# Fitting an antibody to a mixed surface on a winged helix domain

How does a binder cover a surface where charged and greasy side chains sit side by side? This site, on a winged helix-turn-helix domain-containing protein from *Helicobacter pylori*, mixes arginine, lysine and glutamate with aromatic rings and a loop leucine. Covering the rings sheds water favorably, but covering a charge costs energy unless it finds a partner.

Target sequence: MTKVDAIKKVMEDNKGIVSWTILYNQIEKYYPSIRAPKEWEAGLRGVLYREIRNHKNFKKVGLSLYALLDYQKKS

Starting antibody Fv: VH: QVQLKESGPGLVAPSQSLSITCTVSGFSLTDNDVNWVRQPPGKGLEWLGMIDVFGYTEYNSALKSRLSISKDNSKSQVFLKMNSLHTDDTARYYCARSEGSGMDYWGQGTTLTVSS VL: DIQMTQSPASLSASVGETVTITCRASGNIFGSLAWYQQKQGKSPQLLVYYTNRLQDGVPSRFSGSGSGTQYSLKINSLQPEDFGSYYCQHNFGSPYTFGGGTKLEIK

Structure prediction before any mutation:
């Protein structure tokens, strides 16, 4: 399972949207070795930001909030 | 090494505009968000706003109509503009880096005095 | 907007004592809370992020805890260098806000 796949799974568990805190606390469920590198949080952010810059998989939906591309905000 | 440094006018008359520049080094503005925070003399910290790695901005709701934050990634500079200054805007103004974990590096701050 | 209510506003304690500073959020911030220390005439410094994660170089006598709307910073075995002001700050999904601060004075 890639880090991208794990981020998707955490978002799916949270109705398509996460904060940084939700993502960092829950990602280990799908990526058990995620915390092995010392700077694992920065690495995970880099993955998320690269995907968003490339218009793949994820989008920013608010201050510190990120979602699946197909996420529809309830009004 | 990560550094941020604020540069501003020092003294400004009421009703005029403030412009402060934050020059950063040791990190890229495409990798980290930058926040603006102020502290009036003898008082607490007040978050003013931020600009994220993508260039999106968010502002303190009470001040939003007077604030504008922008950046130039190639120059490693973040800009704060505040219009319609009051004497109550007298404070020390900081820029601070964040990376989803809080504001881990702060500039030394620059003092703004709004006085006739 | 989520408001942070910090208490106490000021606190006097002796070296070697344990102190606790609290913050209450007006809505759930899901652990997205940081603590800062500010010494007189200096810039703030990050102590704790994500409720209970210590920033590198922060002594282990500092600890954070909490969930939902209730959060605390605990300083065990208070040292002379710990006096100053302390601020909580949330960074969850809305404009960030700081608590009002706690001035910690050493007796």
């Amino acid at each position: 399972m890639t880090k991208v796949d794990a981020i998707k799974k955490v978002m799916e568990d949270n109705k398509g949207i996460v904060s940084w805190t939700i993502l960092y606390n829950q990602i280990e469920k799908y990526y058990p070795s995620i915390r092995a590198p010392k700077e694992w949080e920065a690495g995970l952010r880099g993955v998320l930001y690269r995907e968003i810059r490339n218009h793949k998989n994820f989008k920013k939906v608010g201050l510190s909030l990120y979602a699946l591309l197909d996420y529809q905000k309830k009004s | 090494q990560v550094q941020l440094k604020e540069s501003g006018p020092g003294l400004v008359a009421p009703s005029q505009s403030l412009s402060i520049t934050c020059t950063v080094s040791g990190f890229s503005l495409t990798d980290n968000d930058v926040n603006w925070v102020r502290q009036p003399p003898g008082k607490g910290l007040e978050w003013l706003g931020m600009i994220d790695v993508f260039g999106y901005t968010e502002y303190n709701s009470a001040l939003k109509s007077r604030l504008s934050i922008s950046k130039d990634n190639s120059k490693s500079q973040v800009f704060l503009k505040m219009n319609s200054l009051h004497t109550d805007d007298t404070a020390r103004y900081y820029c601070a880096r964040s990376e989803g974990s809080g504001m881990d590096y702060w500039g030394q701050g620059t003092t703004l005095t709004v006085s006739s | 907007d989520i408001q942070m209510t910090q208490s106490p506003a000021s606190l006097s304690a002796s070296v070697g004592e344990t102190v606790t500073i609290t913050c209450r959020a007006s809505g759930n911030i899901f652990g997205s809370l940081a603590w800062y220390q500010q010494k007189q005439g200096k810039s703030p410094q990050l102590l704790v992020y994500y409720t209970n994660r210590l920033q590198d170089g922060v002594p282990s006598r500092f600890s954070g805890s909490g969930s939902g709307t209730q959060y605390s910073l605990k300083i065990n075995s208070l040292q002379p260098e710990d006096f100053g002001s302390y601020y909580c700050q949330h960074n969850f999904g809305s404009p960030y806000t700081f608590g009002g601060g706690t001035k910690l004075e050493i007796k």

Every complex here was modeled, and every binding outcome is a prediction rather than a measurement. H: and L: mark the antibody's heavy and light chains, each numbered sequentially; unprefixed residue numbers belong to the target. In each round, a script made swaps in the baseline, the best design up to then.

## Round 1

Aspartate in place of H:Tyr56 and asparagine in place of H:Glu99 were together predicted to stabilize the complex. In CDR-H2, a ring resting against Lys60 gave way to a salt bridge with it. In CDR-H3, the asparagine stayed against Arg45 but gave up glutamate's salt bridge. Pairing Lys60 may have outweighed that loss. Both swaps entered the baseline.

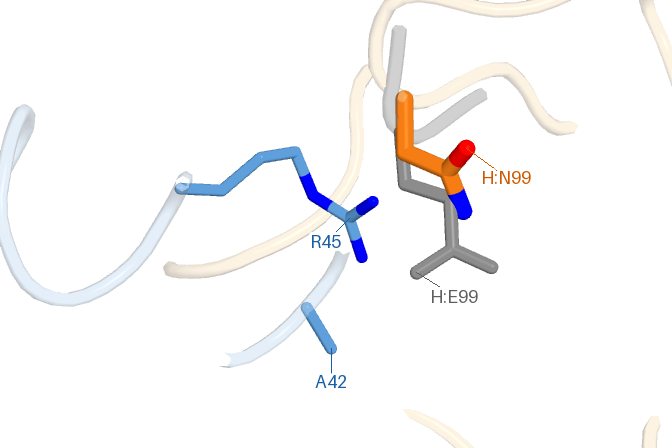
Asparagine in place of H:Glu99 near Ala42 and Arg45, with the old side chain gray, the new one orange and target residues blue. Here and below, any dashes link polar atoms that lie close in one sampled model; a bond that most other predictions lack is treated as absent in the text.

## Round 2

With lysine in place of the framework residue L:Tyr49, the predicted effect was positive. The tyrosine had only grazed Glu41 in the baseline, whereas lysine formed a salt bridge, and neighboring L:Tyr50 gained a hydrogen bond to the same glutamate. A flexible, positive side chain evidently suited this acidic spot, and it was kept.

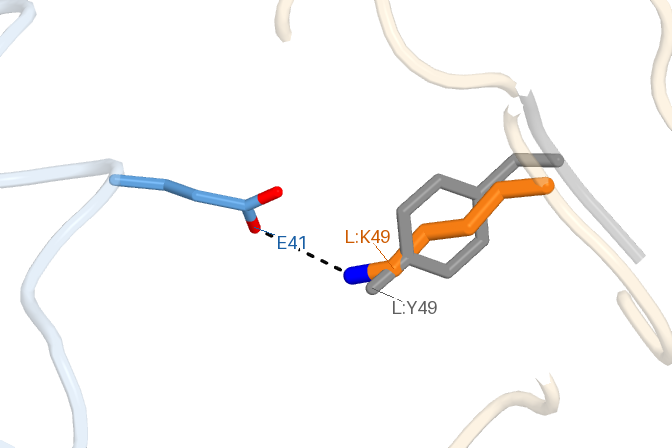
Lysine in place of L:Tyr49, shown with Glu41.

## Round 3

Tyrosine in place of H:Asn32, valine in place of H:Ser101 and arginine in place of L:Tyr96 were predicted to stabilize the complex. Where asparagine had no lasting contact, the CDR-H1 tyrosine lay against Arg45 and hydrogen-bonded to it. Serine had merely brushed Tyr24; valine's nonpolar branches met both that ring and Trp20. In CDR-L3, arginine preserved the Leu63 contact and Ser64 hydrogen bond. The new heavy-chain contacts offered a plausible explanation, though no swap was tested alone. All three were carried forward.

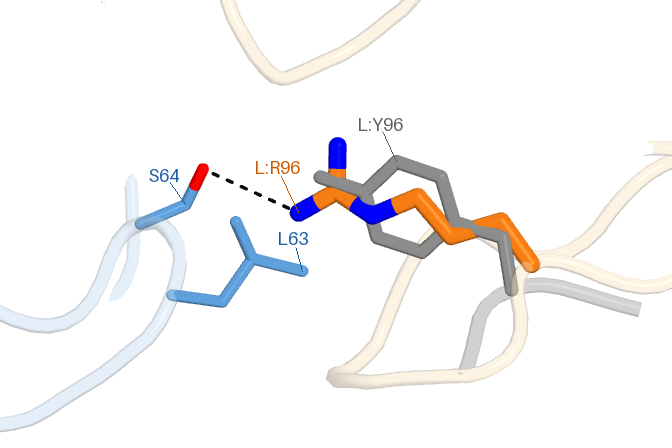
Arginine in place of L:Tyr96, beside Leu63 and Ser64.

## Round 4

The predicted effect of methionine in place of H:Asn99, aspartate in place of L:Ser32 and lysine in place of L:Arg53 was negative. Methionine still touched Arg45, but the backbone hydrogen bond that H:Asn99 by now made to Tyr24 disappeared. Aspartate kept serine's hydrogen bond to Thr21. Lysine left the interface, removing both a like-charge encounter and packing with Arg35. Lost contacts may have outweighed the electrostatic relief, and the baseline stood.

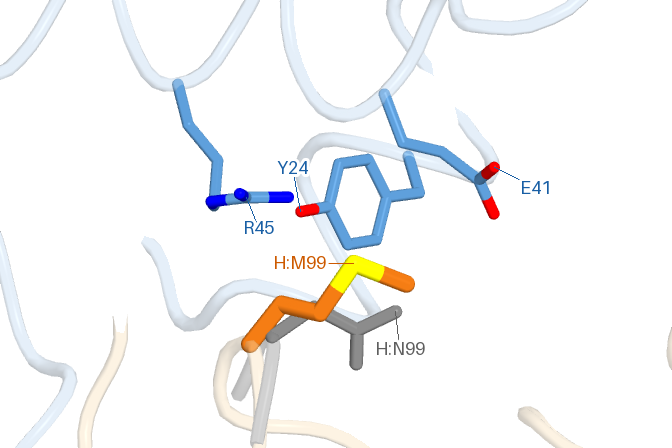
Methionine in place of H:Asn99, with Tyr24, Glu41 and Arg45.

## Round 5

Tryptophan in place of H:Tyr32, combined with leucine in place of H:Asp56, was predicted to destabilize the complex. Each stayed against its partner but lost a polar interaction: the hydrogen bond to Arg45 and the salt bridge to Lys60, respectively. Nonpolar contact alone seemed a poor trade beside these charges. Neither swap was kept.

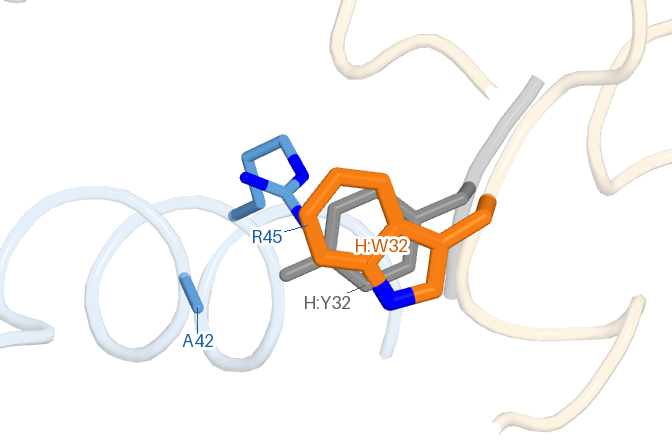
Tryptophan in place of H:Tyr32, near Ala42 and Arg45.

## Round 6

For tyrosine in place of L:Ser32 and asparagine in place of L:Arg96, the predicted effect was strongly negative. The CDR-L1 tyrosine leaned on Thr21 and moved the hydrogen bond from that residue to Ser19. Asparagine, much shorter than arginine, held neither Leu63 nor Ser64. Releasing that target loop probably contributed, and the pair was dropped.

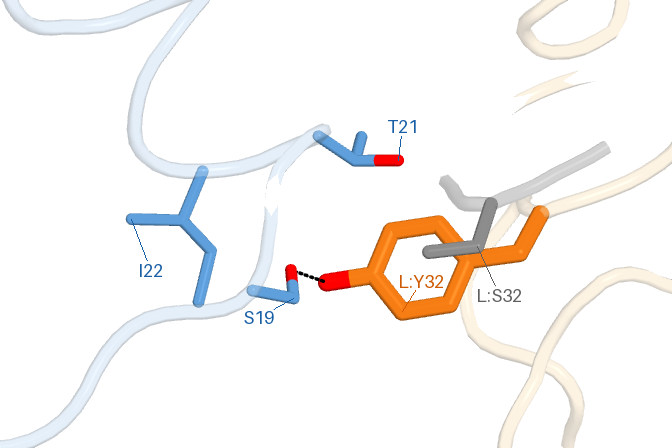
Tyrosine in place of L:Ser32, with Ser19, Thr21 and Ile22.

## Round 7

Isoleucine in place of H:Asp52, serine in place of L:Tyr50 and phenylalanine in place of L:Arg96 were predicted to destabilize the complex. Isoleucine touched Lys60 and Leu63 but could not keep the Lys60 salt bridge. In CDR-L2, serine engaged only Thr21, abandoning Tyr24, Asn25 and Glu41. Phenylalanine lost Leu63 and had no donor for Ser64. Any of these losses could have mattered; the baseline remained.

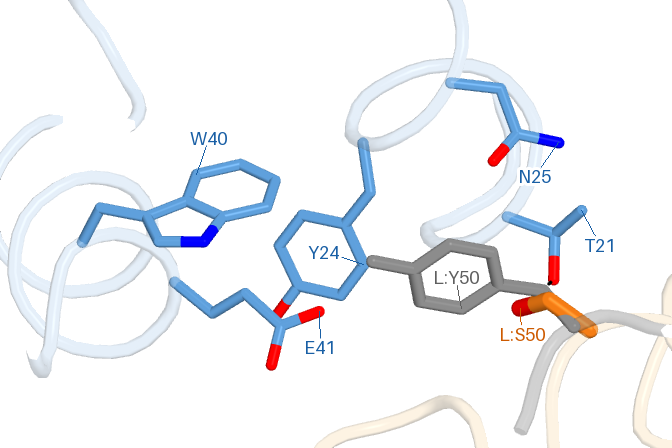
Serine in place of L:Tyr50, among Thr21, Tyr24, Asn25, Trp40 and Glu41.

## Round 8

Leucine in place of L:Gly31 left predicted stability about the same. Glycine had skimmed Thr21, and leucine did little more with Thr21 and Asn25. This CDR-L1 position seemed too peripheral for the extra bulk to pay, so glycine stayed.

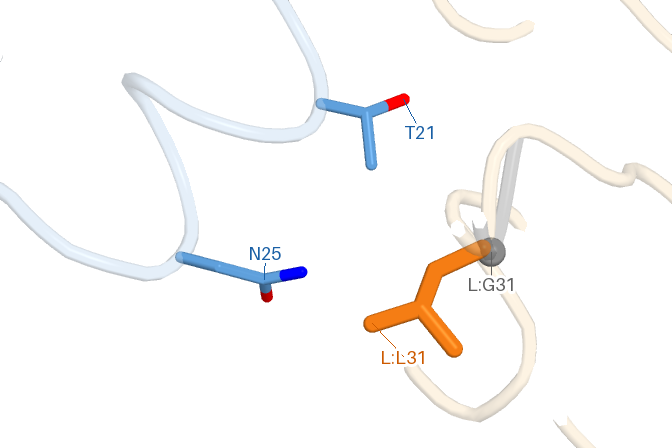
Leucine in place of L:Gly31, near Thr21 and Asn25.

## Round 9

With tryptophan in place of H:Phe54 and methionine in place of L:Tyr50, the predicted effect was roughly neutral. Tryptophan retained the CDR-H2 ring's contacts with Tyr49, Ile52, Arg53 and Lys60, adding packing and a hydrogen bond with Tyr66. Methionine held Thr21 and Tyr24 but lost Asn25 and the Glu41 hydrogen bond. The changes may have canceled, or each may have mattered little. Neither was adopted.

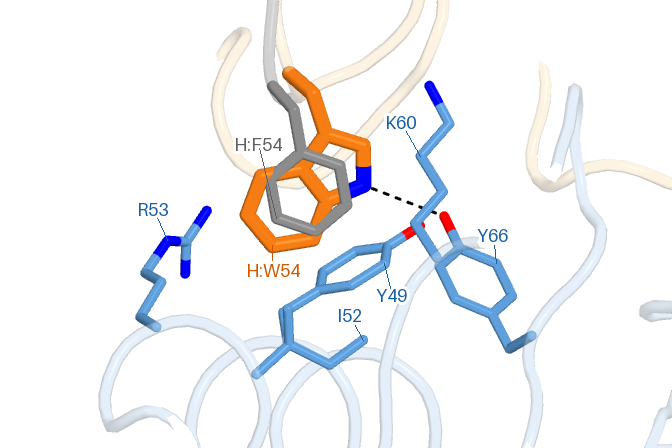
Tryptophan in place of H:Phe54, with Tyr49, Ile52, Arg53, Lys60 and Tyr66.

## Round 10

Isoleucine in place of H:Thr30, aspartate in place of L:Ser32 and phenylalanine in place of L:Tyr50 had a negative predicted effect. Isoleucine preserved the backbone hydrogen bond to Arg53, and aspartate again bonded to Thr21. Phenylalanine kept tyrosine's packing but lacked the hydroxyl for Glu41. Since the methionine design had lost that bond without a net penalty, the contacts did not fully explain this result. The baseline held.

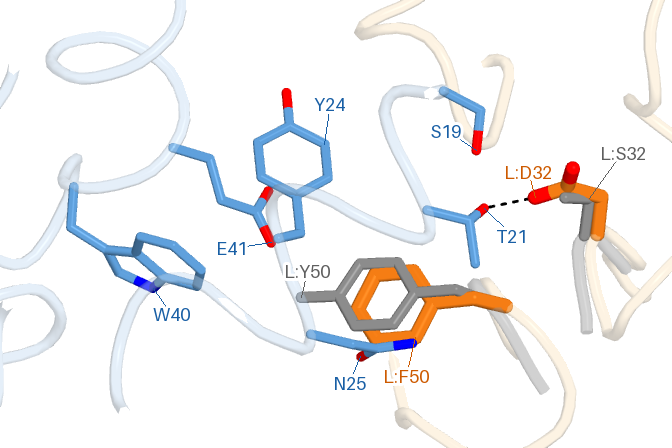
Phenylalanine in place of L:Tyr50 and aspartate in place of L:Ser32, with Ser19, Thr21, Tyr24, Asn25, Trp40 and Glu41.

## Round 11

Tyrosine in place of H:Met50, valine in place of H:Asn99 and asparagine in place of L:Gly31 were predicted to destabilize the complex sharply. The tyrosine still met Leu63, and the light-chain asparagine remained marginal to Thr21. Valine touched Arg45 but lost the backbone hydrogen bond to Tyr24, while H:Val101 came away from Trp20 and Tyr24. A branched side chain may have disturbed the seating of CDR-H3. All three were discarded.

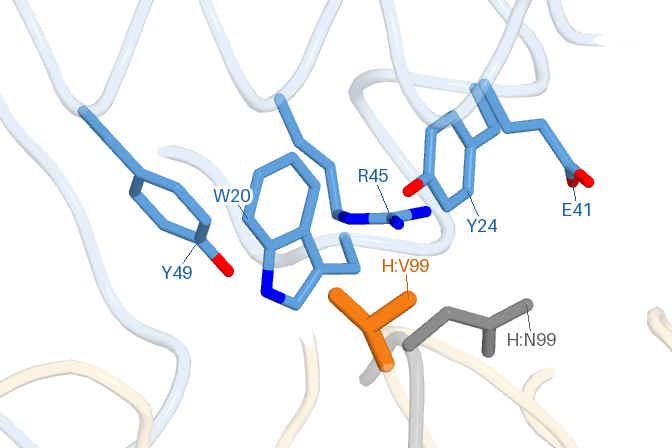
Valine in place of H:Asn99, with Trp20, Tyr24, Glu41, Arg45 and Tyr49.

## Round 12

The predicted effect was negative for glutamate in place of H:Asp52, histidine in place of L:Ser32 and lysine in place of L:Arg96. Glutamate kept the Lys60 salt bridge and also reached Leu63 and the Ser64 backbone. Histidine, like tyrosine earlier, shifted the hydrogen bond from Thr21 to Ser19. Lysine lost Ser64 and only grazed Leu63, suggesting that positive charge alone could not do arginine's job. Nothing was carried forward.

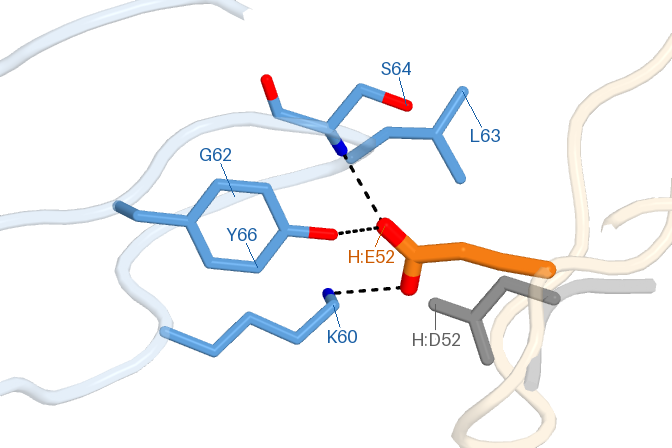
Glutamate in place of H:Asp52, with Lys60, Gly62, Leu63, Ser64 and Tyr66.

## Round 13

Glutamate in place of H:Asp52, isoleucine in place of H:Phe54 and isoleucine in place of L:Gly31 had a strongly negative predicted effect. Glutamate again paired with Lys60 and bonded to Ser64, and the light-chain isoleucine settled against Thr21. Without the ring at H:54, however, contact with Tyr49, Ile52 and Arg53 vanished, as did the H:Thr30 backbone bond to Arg53. Uncovering that helix face was the likeliest cost, and the baseline was retained.

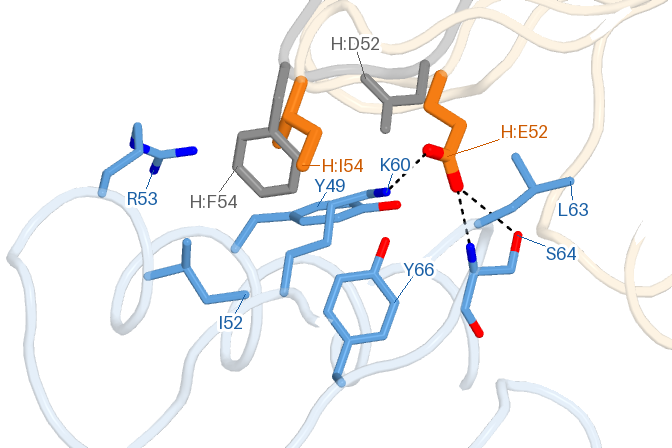
Isoleucine in place of H:Phe54 and glutamate in place of H:Asp52, with Tyr49, Ile52, Arg53, Lys60, Leu63, Ser64 and Tyr66.

## Round 14

Serine in place of H:Tyr32, tryptophan in place of H:Asp56 and aspartate in place of L:Arg53 were predicted to destabilize the complex greatly. Serine let go of Arg45. Tryptophan covered Lys60 and Gly62 at the expense of the salt bridge. Aspartate exchanged one like-charge neighbor, Arg35, for another, Glu41. Each plausibly hurt, and none was kept.

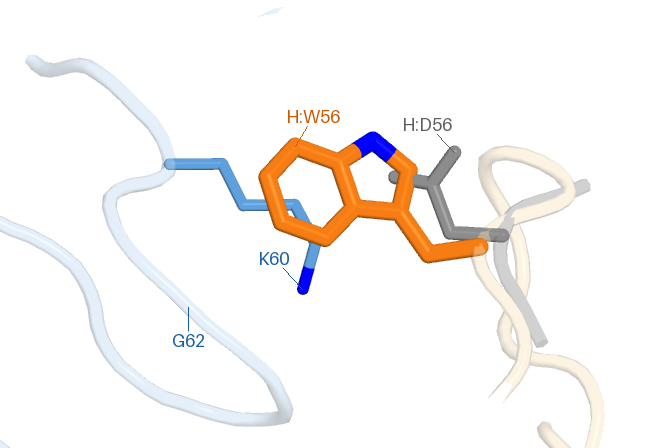
Tryptophan in place of H:Asp56, beside Lys60 and Gly62.

## Round 15

Glycine in place of both H:Glu58 and H:Asn99 was predicted to stabilize the complex. H:58 largely withdrew from Leu63, as did L:Arg96, while H:Asp52 moved against it. H:Gly99 gave up side-chain contact with Arg45 but kept the backbone hydrogen bond to Tyr24. The contacts did not readily explain the gain; less crowding, or removing a charge beside a leucine, might have helped. This became the baseline.

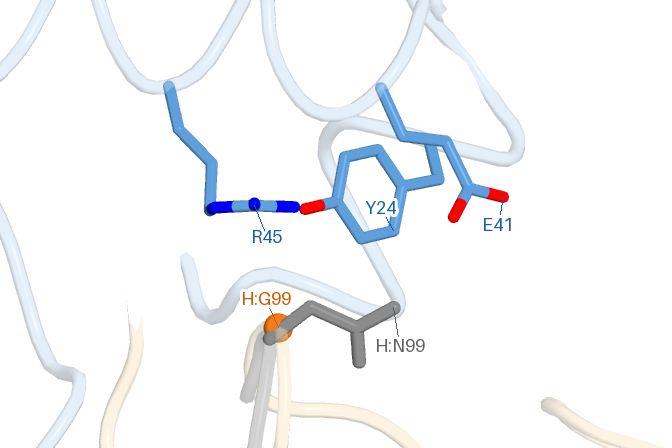
Glycine in place of H:Asn99, with Tyr24, Glu41 and Arg45.

## Round 16

Tryptophan in place of H:Phe54, this time alone, produced essentially no predicted change. It kept phenylalanine's contacts and again hydrogen-bonded to Tyr66. The smaller ring apparently already supplied what this patch needed, so phenylalanine stayed.

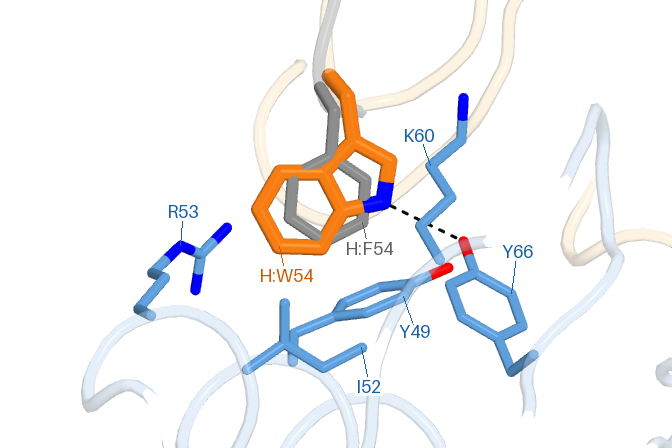
Tryptophan in place of H:Phe54, alongside Tyr49, Ile52, Arg53, Lys60 and Tyr66.

## The resulting design

The best design came from round 15 and differed from the start at H:Tyr32, H:Asp56, H:Gly58, H:Gly99, H:Val101, L:Lys49 and L:Arg96. It was predicted to form a far more stable complex, with a confidently modeled interface.

Final sequence: VH: QVQLKESGPGLVAPSQSLSITCTVSGFSLTDYDVNWVRQPPGKGLEWLGMIDVFGDTGYNSALKSRLSISKDNSKSQVFLKMNSLHTDDTARYYCARSGGVGMDYWGQGTTLTVSS VL: DIQMTQSPASLSASVGETVTITCRASGNIFGSLAWYQQKQGKSPQLLVKYTNRLQDGVPSRFSGSGSGTQYSLKINSLQPEDFGSYYCQHNFGSPRTFGGGTKLEIK

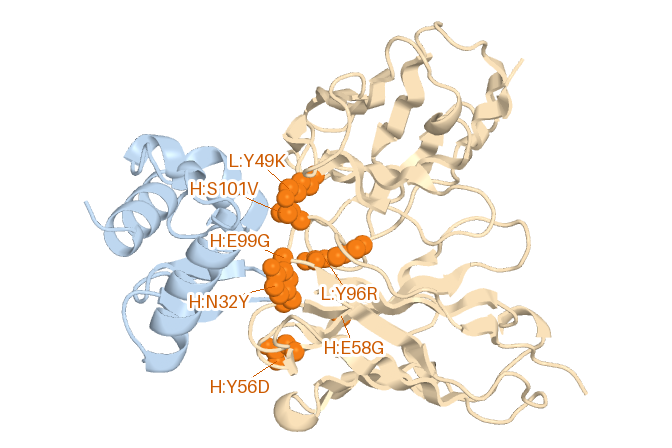
The whole final complex, with the target pale blue, the binder pale orange and side chains that differ from the start as orange spheres.

## What this target wants

The predictions favored specific partners for the target's charges: aspartates at H:52 and H:56 for Lys60, lysine at L:49 for Glu41, and a hydrogen-bonding tyrosine at H:32 for Arg45. Of these, only the lysine's benefit was isolated.

For packing, they favored an aromatic ring at H:54 across Tyr49, Ile52 and Arg53, valine at H:101 against Trp20 and Tyr24, and a sizable side chain such as tyrosine at L:50. Serine at L:32 and arginine at L:96 supplied hydrogen bonds to Thr21 and Ser64. Glycines at H:58 and H:99 were favored as a pair, with the H:99 backbone free to bond to Tyr24.

The changes to avoid, judging from combined swaps, were nonpolar replacements for the Lys60 partners, hydrophobic side chains at H:99, larger residues at L:32, an acid near Glu41, and losing the H:54 ring or the Ser64 hydrogen bond from L:96. Extra bulk alone, as leucine at L:31 or tryptophan at H:54, brought no predicted gain.